Target, the flagellar protein FlgN from Fervidobacterium thailandense: MHLELLNNLRRQSEVFESMIQAFKGLERAVIAKDTQLVTKYGANIEELSFEISRLEDEKEIILKNLGFDTVKDYIDRCGEPTTYEVALQLAEIVEKINELSIVMQNIRNMFEFQTQYVNLLNTLLKGIDSPTYAPPMNNPSARYHVPSEKPLYDRNF

Starting design, a 92-residue minibinder: DSDEGLTPEERIIRFIREIIAEVEFRIAIAEALVLVYSLLARALSKLFGKGMGGELKRKRREDRRVVREERAVIKDLKRVVRDAEAELRRRQ

This is the structural model for those sequences.
Amino acid sequence: MHLELLNNLRRQSEVFESMIQAFKGLERAVIAKDTQLVTKYGANIEELSFEISRLEDEKEIILKNLGFDTVKDYIDRCGEPTTYEVALQLAEIVEKINELSIVMQNIRNMFEFQTQYVNLLNTLLKGIDSPTYAPPMNNPSARYHVPSEKPLYDRNF
Amino acid sequence: DSDEGLTPEERIIRFIREIIAEVEFRIAIAEALVLVYSLLARALSKLFGKGMGGELKRKRREDRRVVREERAVIKDLKRVVRDAEAELRRRQ
């Protein structure tokens, strides 16, 4: 079971690397406004997400059979020779999660999924046949439509 | 993709369809972000323990809200376009 844990983490690291590359591809597709490539990378991201979920479920079973709750718990309490290799794989996975978060934030910064944008769409709908009001200027932290200290909530993704 | 030969009513319908397509494009990206923020928050929690990934969960919540709001607007815009197109066909 110890080698199975290590192999699971190695596979997770590979899938996170593929996810980073898929999001970098998505970033380029967004810049180019290529809808077909966005759909392609979106589908690829979905497949990779499914694989990560499967690997996480597998890992939980492995850890339960070994008597641990988390990979950190294993590293802290297990005395097996595999512990150092597992710790190295965990560090690699954390680095890849961080890199992925950065690429995702770059994509969010390119899209302003702002309250003002949604309210503009509601105003357009009201002008056609909807009771939806004009956009409210109701968020004091978002005096402009530019991203702020709450960029994901008020001005962008 | 020219406006040549379109009545004013047909131009408005085309404009609304372009808005629908643009918003659907943005929704697709936000849904991919929501999916992966959920995964990353879960991955951190399973690696280290509960209480990890709060910033990722906040970003997910914000992106989910936008998806819901934009989908509601698109649904109404699509209905308006369908009704307008049906009325134009009746006049021809």

The site is a long, largely hydrophobic surface on FlgN's helices, including Phe16, Phe23, Leu90, Ile97, Met104 and Phe111, with acidic Glu56 and Asp57 and basic Arg108 alongside. The binder's first helix supplies most of the packing, and its second adds polar contacts. All structures and binding outcomes here are computed, not measured. Each variant is compared with the baseline, the best design up to that point, and substitutions are always in the binder.

The first variant combines p.Ala30Trp, p.Arg42Thr and p.Ala43Arg. Ala30 has no steady contact, Arg42 grazes target Ser53 and Glu56, and Ala43 grazes target Phe16, Glu56 and Ile97. In the model, this variant seems to bind less strongly than the baseline. Trp30 packs on target Arg108 and Phe111, while Thr42 loses contact. Arg43 bonds to target Gln12 and Glu56 but sits near the like charge of target Lys59. The binder shifts and loses its grip on target Lys72, so the larger side chains may be displacing it.

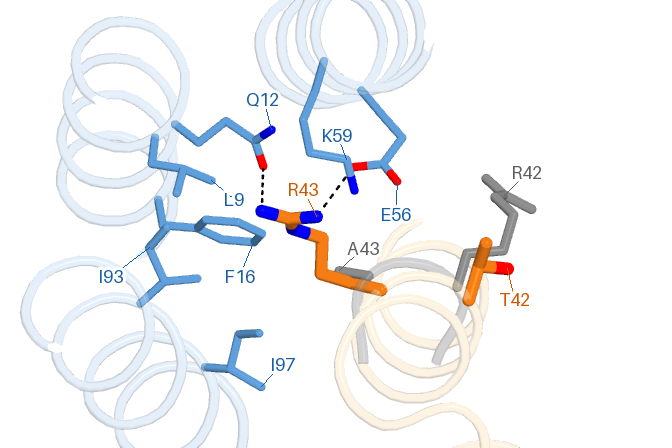
p.Ala43Arg and p.Arg42Thr near target Gln12, Glu56 and Lys59, with old side chains gray, new ones orange and target residues blue. The close-ups each come from a single predicted structure, whose polar contacts are dashed; the text follows the consensus of the predictions, so the two can differ.

Next come p.Phe25Leu and p.Lys59Asp. Phe25 packs on target Thr35, Val38 and Phe111, while binder Lys59 hydrogen-bonds to target Gln105 and lies against Arg108 and Leu152. The predicted interface is likely worse than the baseline's. Leu25 keeps only Val38, and Asp59 forms a salt bridge with Arg108 but gives up its other partners. The pose shifts, and neither substitution can be blamed alone.

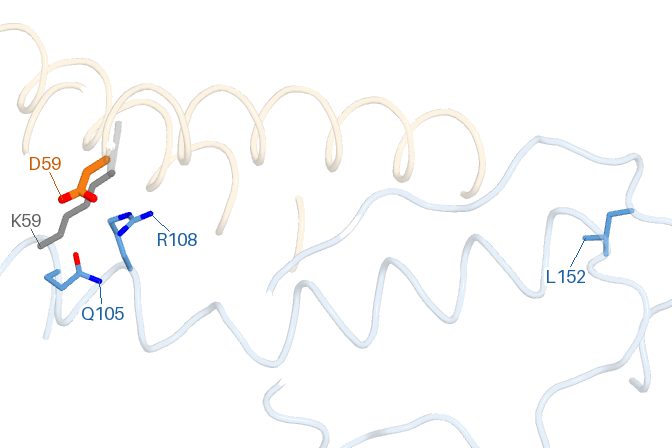
p.Lys59Asp beside target Gln105, Arg108 and Leu152.

Another variant pairs p.Phe25Ile with p.Arg65Glu, replacing the same phenylalanine and an arginine that only brushes target Thr115. Modelled with FlgN, it is seemingly a stronger binder and becomes the baseline. Ile25 touches only target Val38, as leucine did, and Glu65 has no steady partner, so their own contacts don't explain the gain. A shifted pose may, since binder Val23 now reaches target Val118 and binder Ile29 reaches target Leu26.

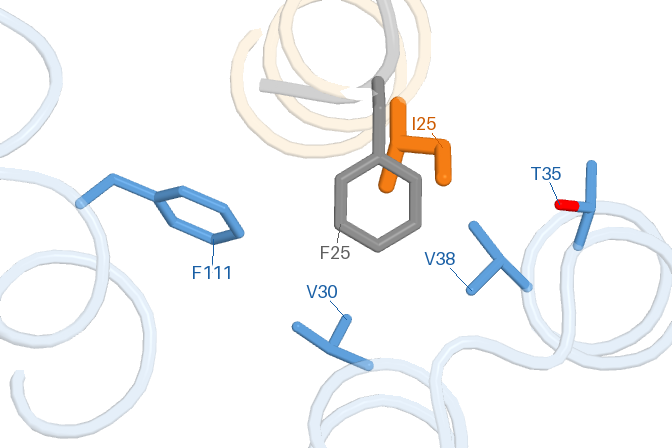
p.Phe25Ile among target Val30, Thr35, Val38 and Phe111.

Then p.Arg26Tyr, p.Tyr37Phe and p.Leu47Tyr go in together. Arg26 hydrogen-bonds to target Thr115 and the Phe111 backbone, Tyr37 packs on target Met104 and Arg108, and Leu47 on target Val71 and Leu90. The predicted complex seems just as tightly bound, so the baseline stays. Tyr26 trades hydrogen bonds for packing, and Phe37 keeps both partners. Tyr47 hydrogen-bonds to target Gln12 and packs on Leu90 and Ile93. Gains and losses could be cancelling.

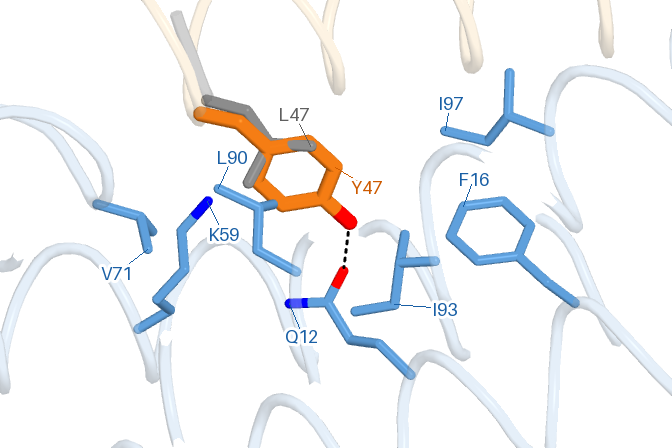
p.Leu47Tyr with target Gln12, Val71, Leu90 and Ile93.

The pair p.Arg26Met and p.Val36Gly removes the same arginine and a valine resting on target Met19, Phe23 and Met104. It is predicted to be neutral for affinity and is not kept. Met26 lies along target Phe111, Gln114, Thr115 and Val118, while Gly36 makes little contact. The binder resettles with its Leu39 on target Phe16 and its Leu40 on target Met104, perhaps making up for the missing valine.

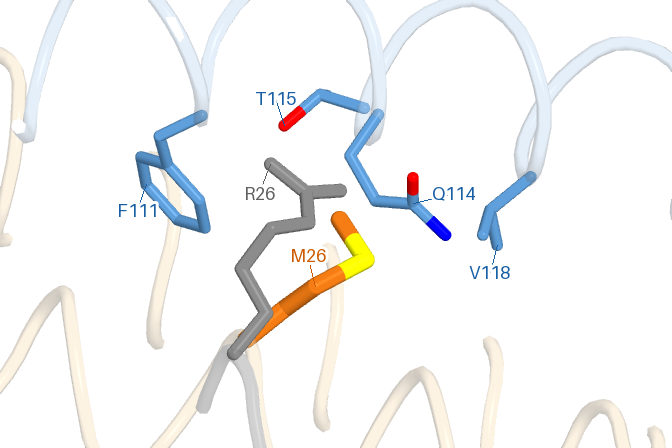
p.Arg26Met next to target Phe111, Gln114, Thr115 and Val118.

The following variant carries p.Phe15Tyr, p.Val36Ala and p.Arg42Glu. Phe15 grazes target Tyr117, Val36 sits as just described, and Arg42 now forms a salt bridge with target Asp57. The likely effect is weaker predicted binding. Ala36 retains target Phe23 and Met104, but Tyr15 and Glu42 have no steady contacts. Since even glycine was tolerated at 36, the likelier suspect is the new negative charge near target Glu56 and Asp57, though it isn't tested alone.

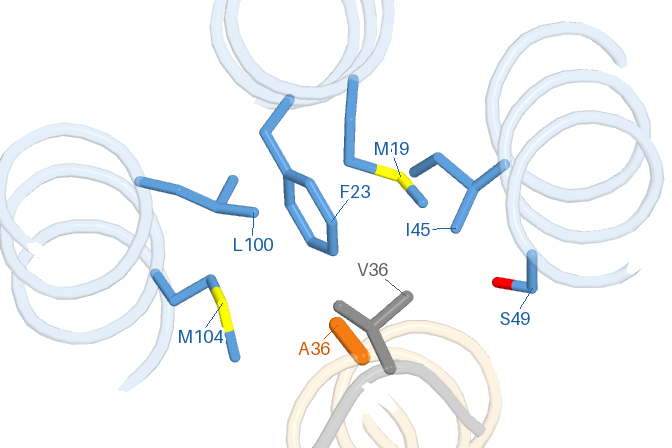
p.Val36Ala facing target Met19, Phe23 and Met104.

Now p.Leu47Tyr is combined with p.Gly51Asp and p.Arg58Glu. Leu47 packs on target Val71 and Leu90, whereas Gly51, in a loop, and Arg58 have no steady contacts. This variant appears to bind more strongly in the model, and all three substitutions carry forward. Tyr47 hydrogen-bonds to target Gln12, packs on target Lys59, Leu90 and Ile93, and makes backbone bonds to target Val71 and Lys72. A ring with a polar tip plausibly suits this mixed pocket. However, the earlier Tyr47 variant only tied, so the two acids may contribute despite having no steady partners.

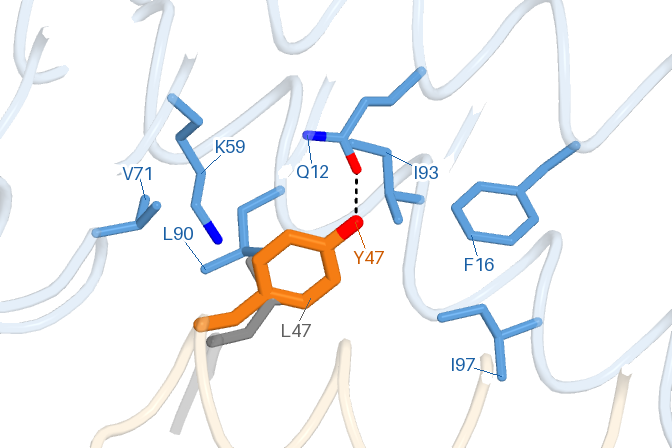
p.Leu47Tyr amid target Gln12, Lys59, Val71, Leu90 and Ile93.

Next are p.Phe48Glu and p.Glu69Met. Phe48 packs on target Lys72, Leu90 and Val94, and Glu69 has no steady partner. The predicted interface comes out far worse than the baseline's. Met69 reaches target Val118, but Glu48 merely grazes Lys72, the pose shifts, and binder Tyr47 loses its bond to target Gln12. Putting a charge where a ring covered hydrophobic surface probably loosens this end of the helix.

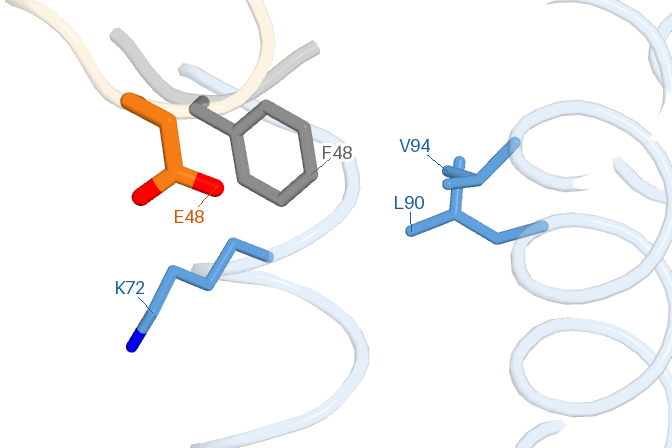
p.Phe48Glu by target Lys72, Leu90 and Val94.

With p.Val23Thr and p.Ala32Leu, the residues replaced do little: Val23 has no steady contact in this baseline, and Ala32 just brushes target Phe23. The modelled variant is seemingly a stronger binder and takes over as baseline. Leu32 packs on target Ile45, while Thr23 only skims target Val118. Leucine reaching hydrophobic surface that alanine could not is the likelier explanation, although the two are not separated.

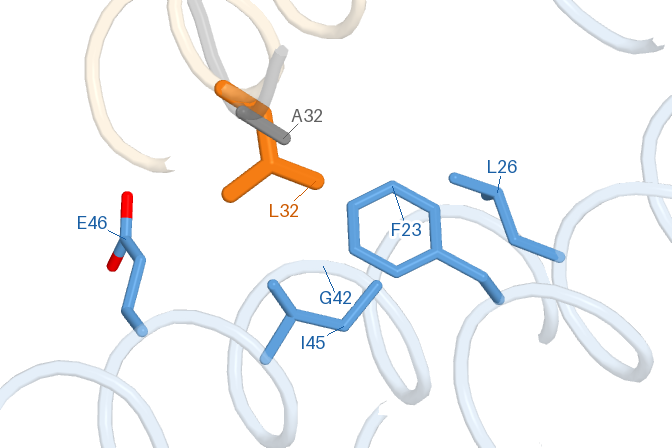
p.Ala32Leu near target Phe23, Leu26 and Ile45.

The substitutions p.Asp1Pro and p.Ala43Leu replace two residues currently without steady contacts. The predicted complex seems about as tight as before, and neither is kept. Pro1 stays uninvolved, while Leu43 packs on target Phe16, Ile52 and Glu56. Binder Arg42 loses its bridge to target Asp57 and binder Phe15 leaves target Tyr117, possibly offsetting the added packing.

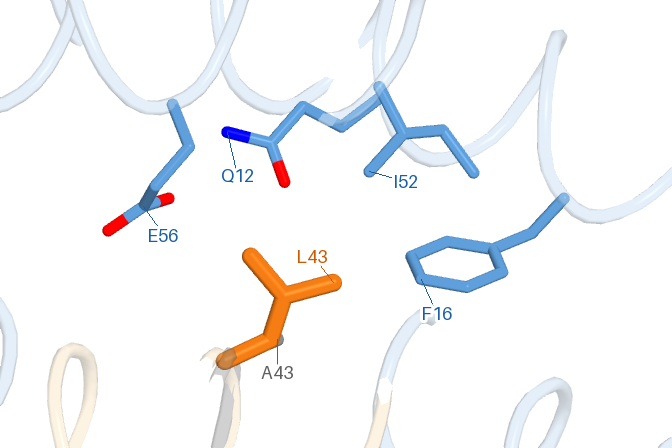
p.Ala43Leu with target Gln12, Phe16, Ile52 and Glu56.

Then p.Ala43Leu is paired with p.Glu4Ala, in the binder's opening loop, and again neither old residue holds the target. The computed effect on affinity is neutral. Ala4 makes no steady contact, and Leu43 finds the same three partners. Binder Arg42 swaps target Asp57 for a hydrogen bond to Ser53, suggesting that contacts are rearranged without net gain.

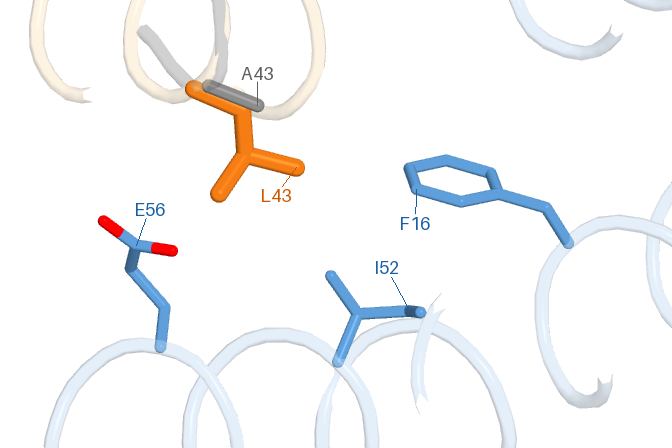
p.Ala43Leu against target Phe16, Ile52 and Glu56.

Another variant joins p.Ala43Leu to p.Lys59Leu. Ala43 has no steady partner, while binder Lys59 hydrogen-bonds to target Gln105 and packs on Arg108. Predicted binding likely gets neither stronger nor weaker. Leu43 packs as before, and Leu59 only brushes the lysine's partners as the pose shifts. Leucine cannot make that hydrogen bond, so the bond is either minor or compensated.

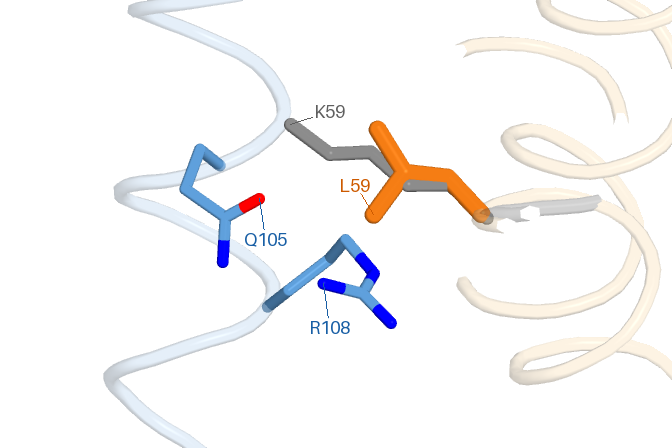
p.Lys59Leu beside target Gln105 and Arg108.

Next, p.Asp1Pro accompanies p.Val73Thr. Asp1 has no steady contact, and Val73, in the second helix, packs on target Val118 and Asn122. The variant seems to bind about as strongly as the baseline in the model. Pro1 again contributes no contact, and Thr73 keeps only Asn122. Nearby, binder Leu77 meets target Leu125 and binder Arg79 pairs with target Asp129, which may balance the loss.

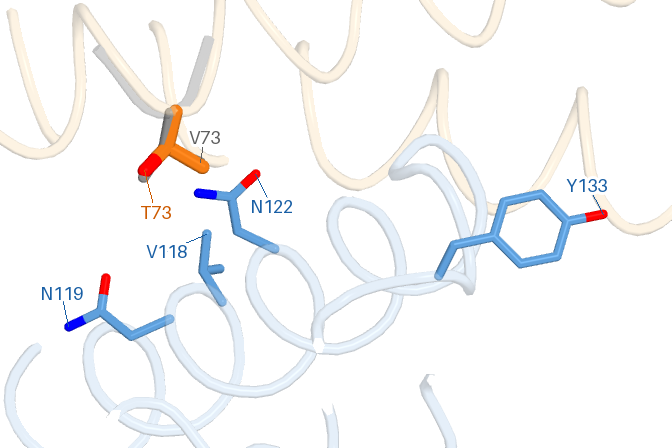
p.Val73Thr near target Val118, Asn119 and Asn122.

Combining p.Lys59Leu and p.Val73Thr changes the binder residues touching target Gln105 and Arg108, and target Val118 and Asn122, respectively. The predicted interface is likely on a par with the baseline's. Both new side chains pack on their predecessors' partners. Threonine is close to valine in shape, which probably suffices at this partly polar spot.

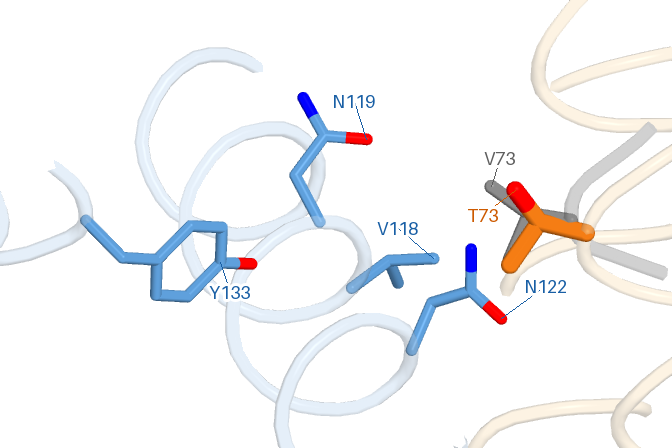
p.Val73Thr with target Val118, Asn122 and Tyr133.

The trio p.Glu10Gln, p.Lys59Leu and p.Arg60Gln replaces that Gln105-bonded lysine and two residues without steady contacts. The modelled variant is seemingly no different as a binder, so the baseline stands. Neither glutamine engages FlgN, and Leu59 skims target Gln105, Arg108 and His145. A third tie with Leu59 suggests the lysine's hydrogen bond is dispensable.

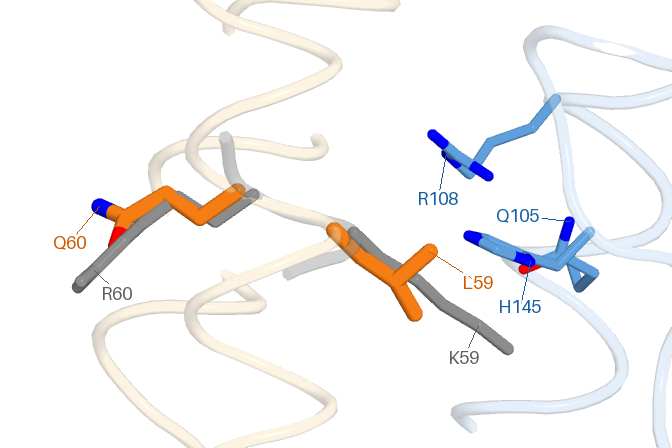
p.Lys59Leu and p.Arg60Gln with target Gln105, Arg108 and His145.

The best design overall carries p.Val23Thr, p.Phe25Ile, p.Ala32Leu, p.Leu47Tyr, p.Gly51Asp, p.Arg58Glu and p.Arg65Glu. Its interface is confidently modelled, and its predicted binding is far better than the starting design's.

Final sequence: DSDEGLTPEERIIRFIREIIAETEIRIAIAELLVLVYSLLARALSKYFGKDMGGELKEKRREDREVVREERAVIKDLKRVVRDAEAELRRRQ

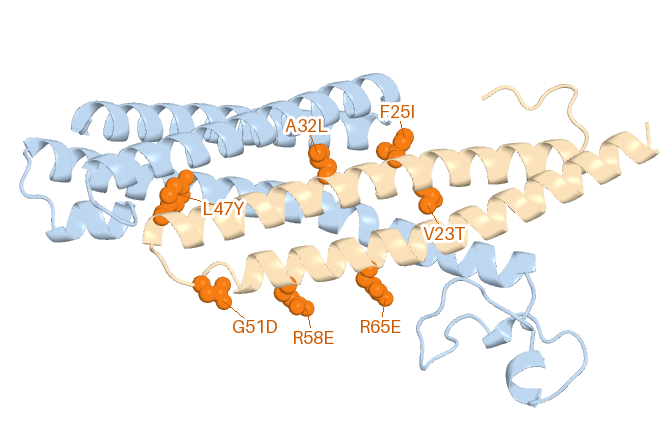
The whole final complex, with the target pale blue, the binder pale orange and side chains that differ from the start as orange spheres.

For FlgN, the predictions favor a long hydrophobic stripe on the binder's first helix. Ile29, Leu33, Leu39, Leu40 and Leu44 carry much of it, though none is varied here, with Val36 and an aromatic residue at 37 alongside. The favored design also has isoleucine at 25, leucine at 32 to reach target Ile45, tyrosine at 47 to combine packing with a bond to target Gln12, and phenylalanine at 48 over target Leu90 and Val94. On the second helix, binder Glu62 and Asp63 pair with target Arg108, and binder Asp76 with target Lys126.

Binder positions 26, 36, 43, 59 and 73 accept some alternatives without predicted gain. The changes to avoid, bearing in mind that each came with other substitutions, are glutamate at 48 above all, then trading Arg42 for glutamate or threonine beside the target's acids, aspartate at 59, and tryptophan at 30 together with arginine at 43.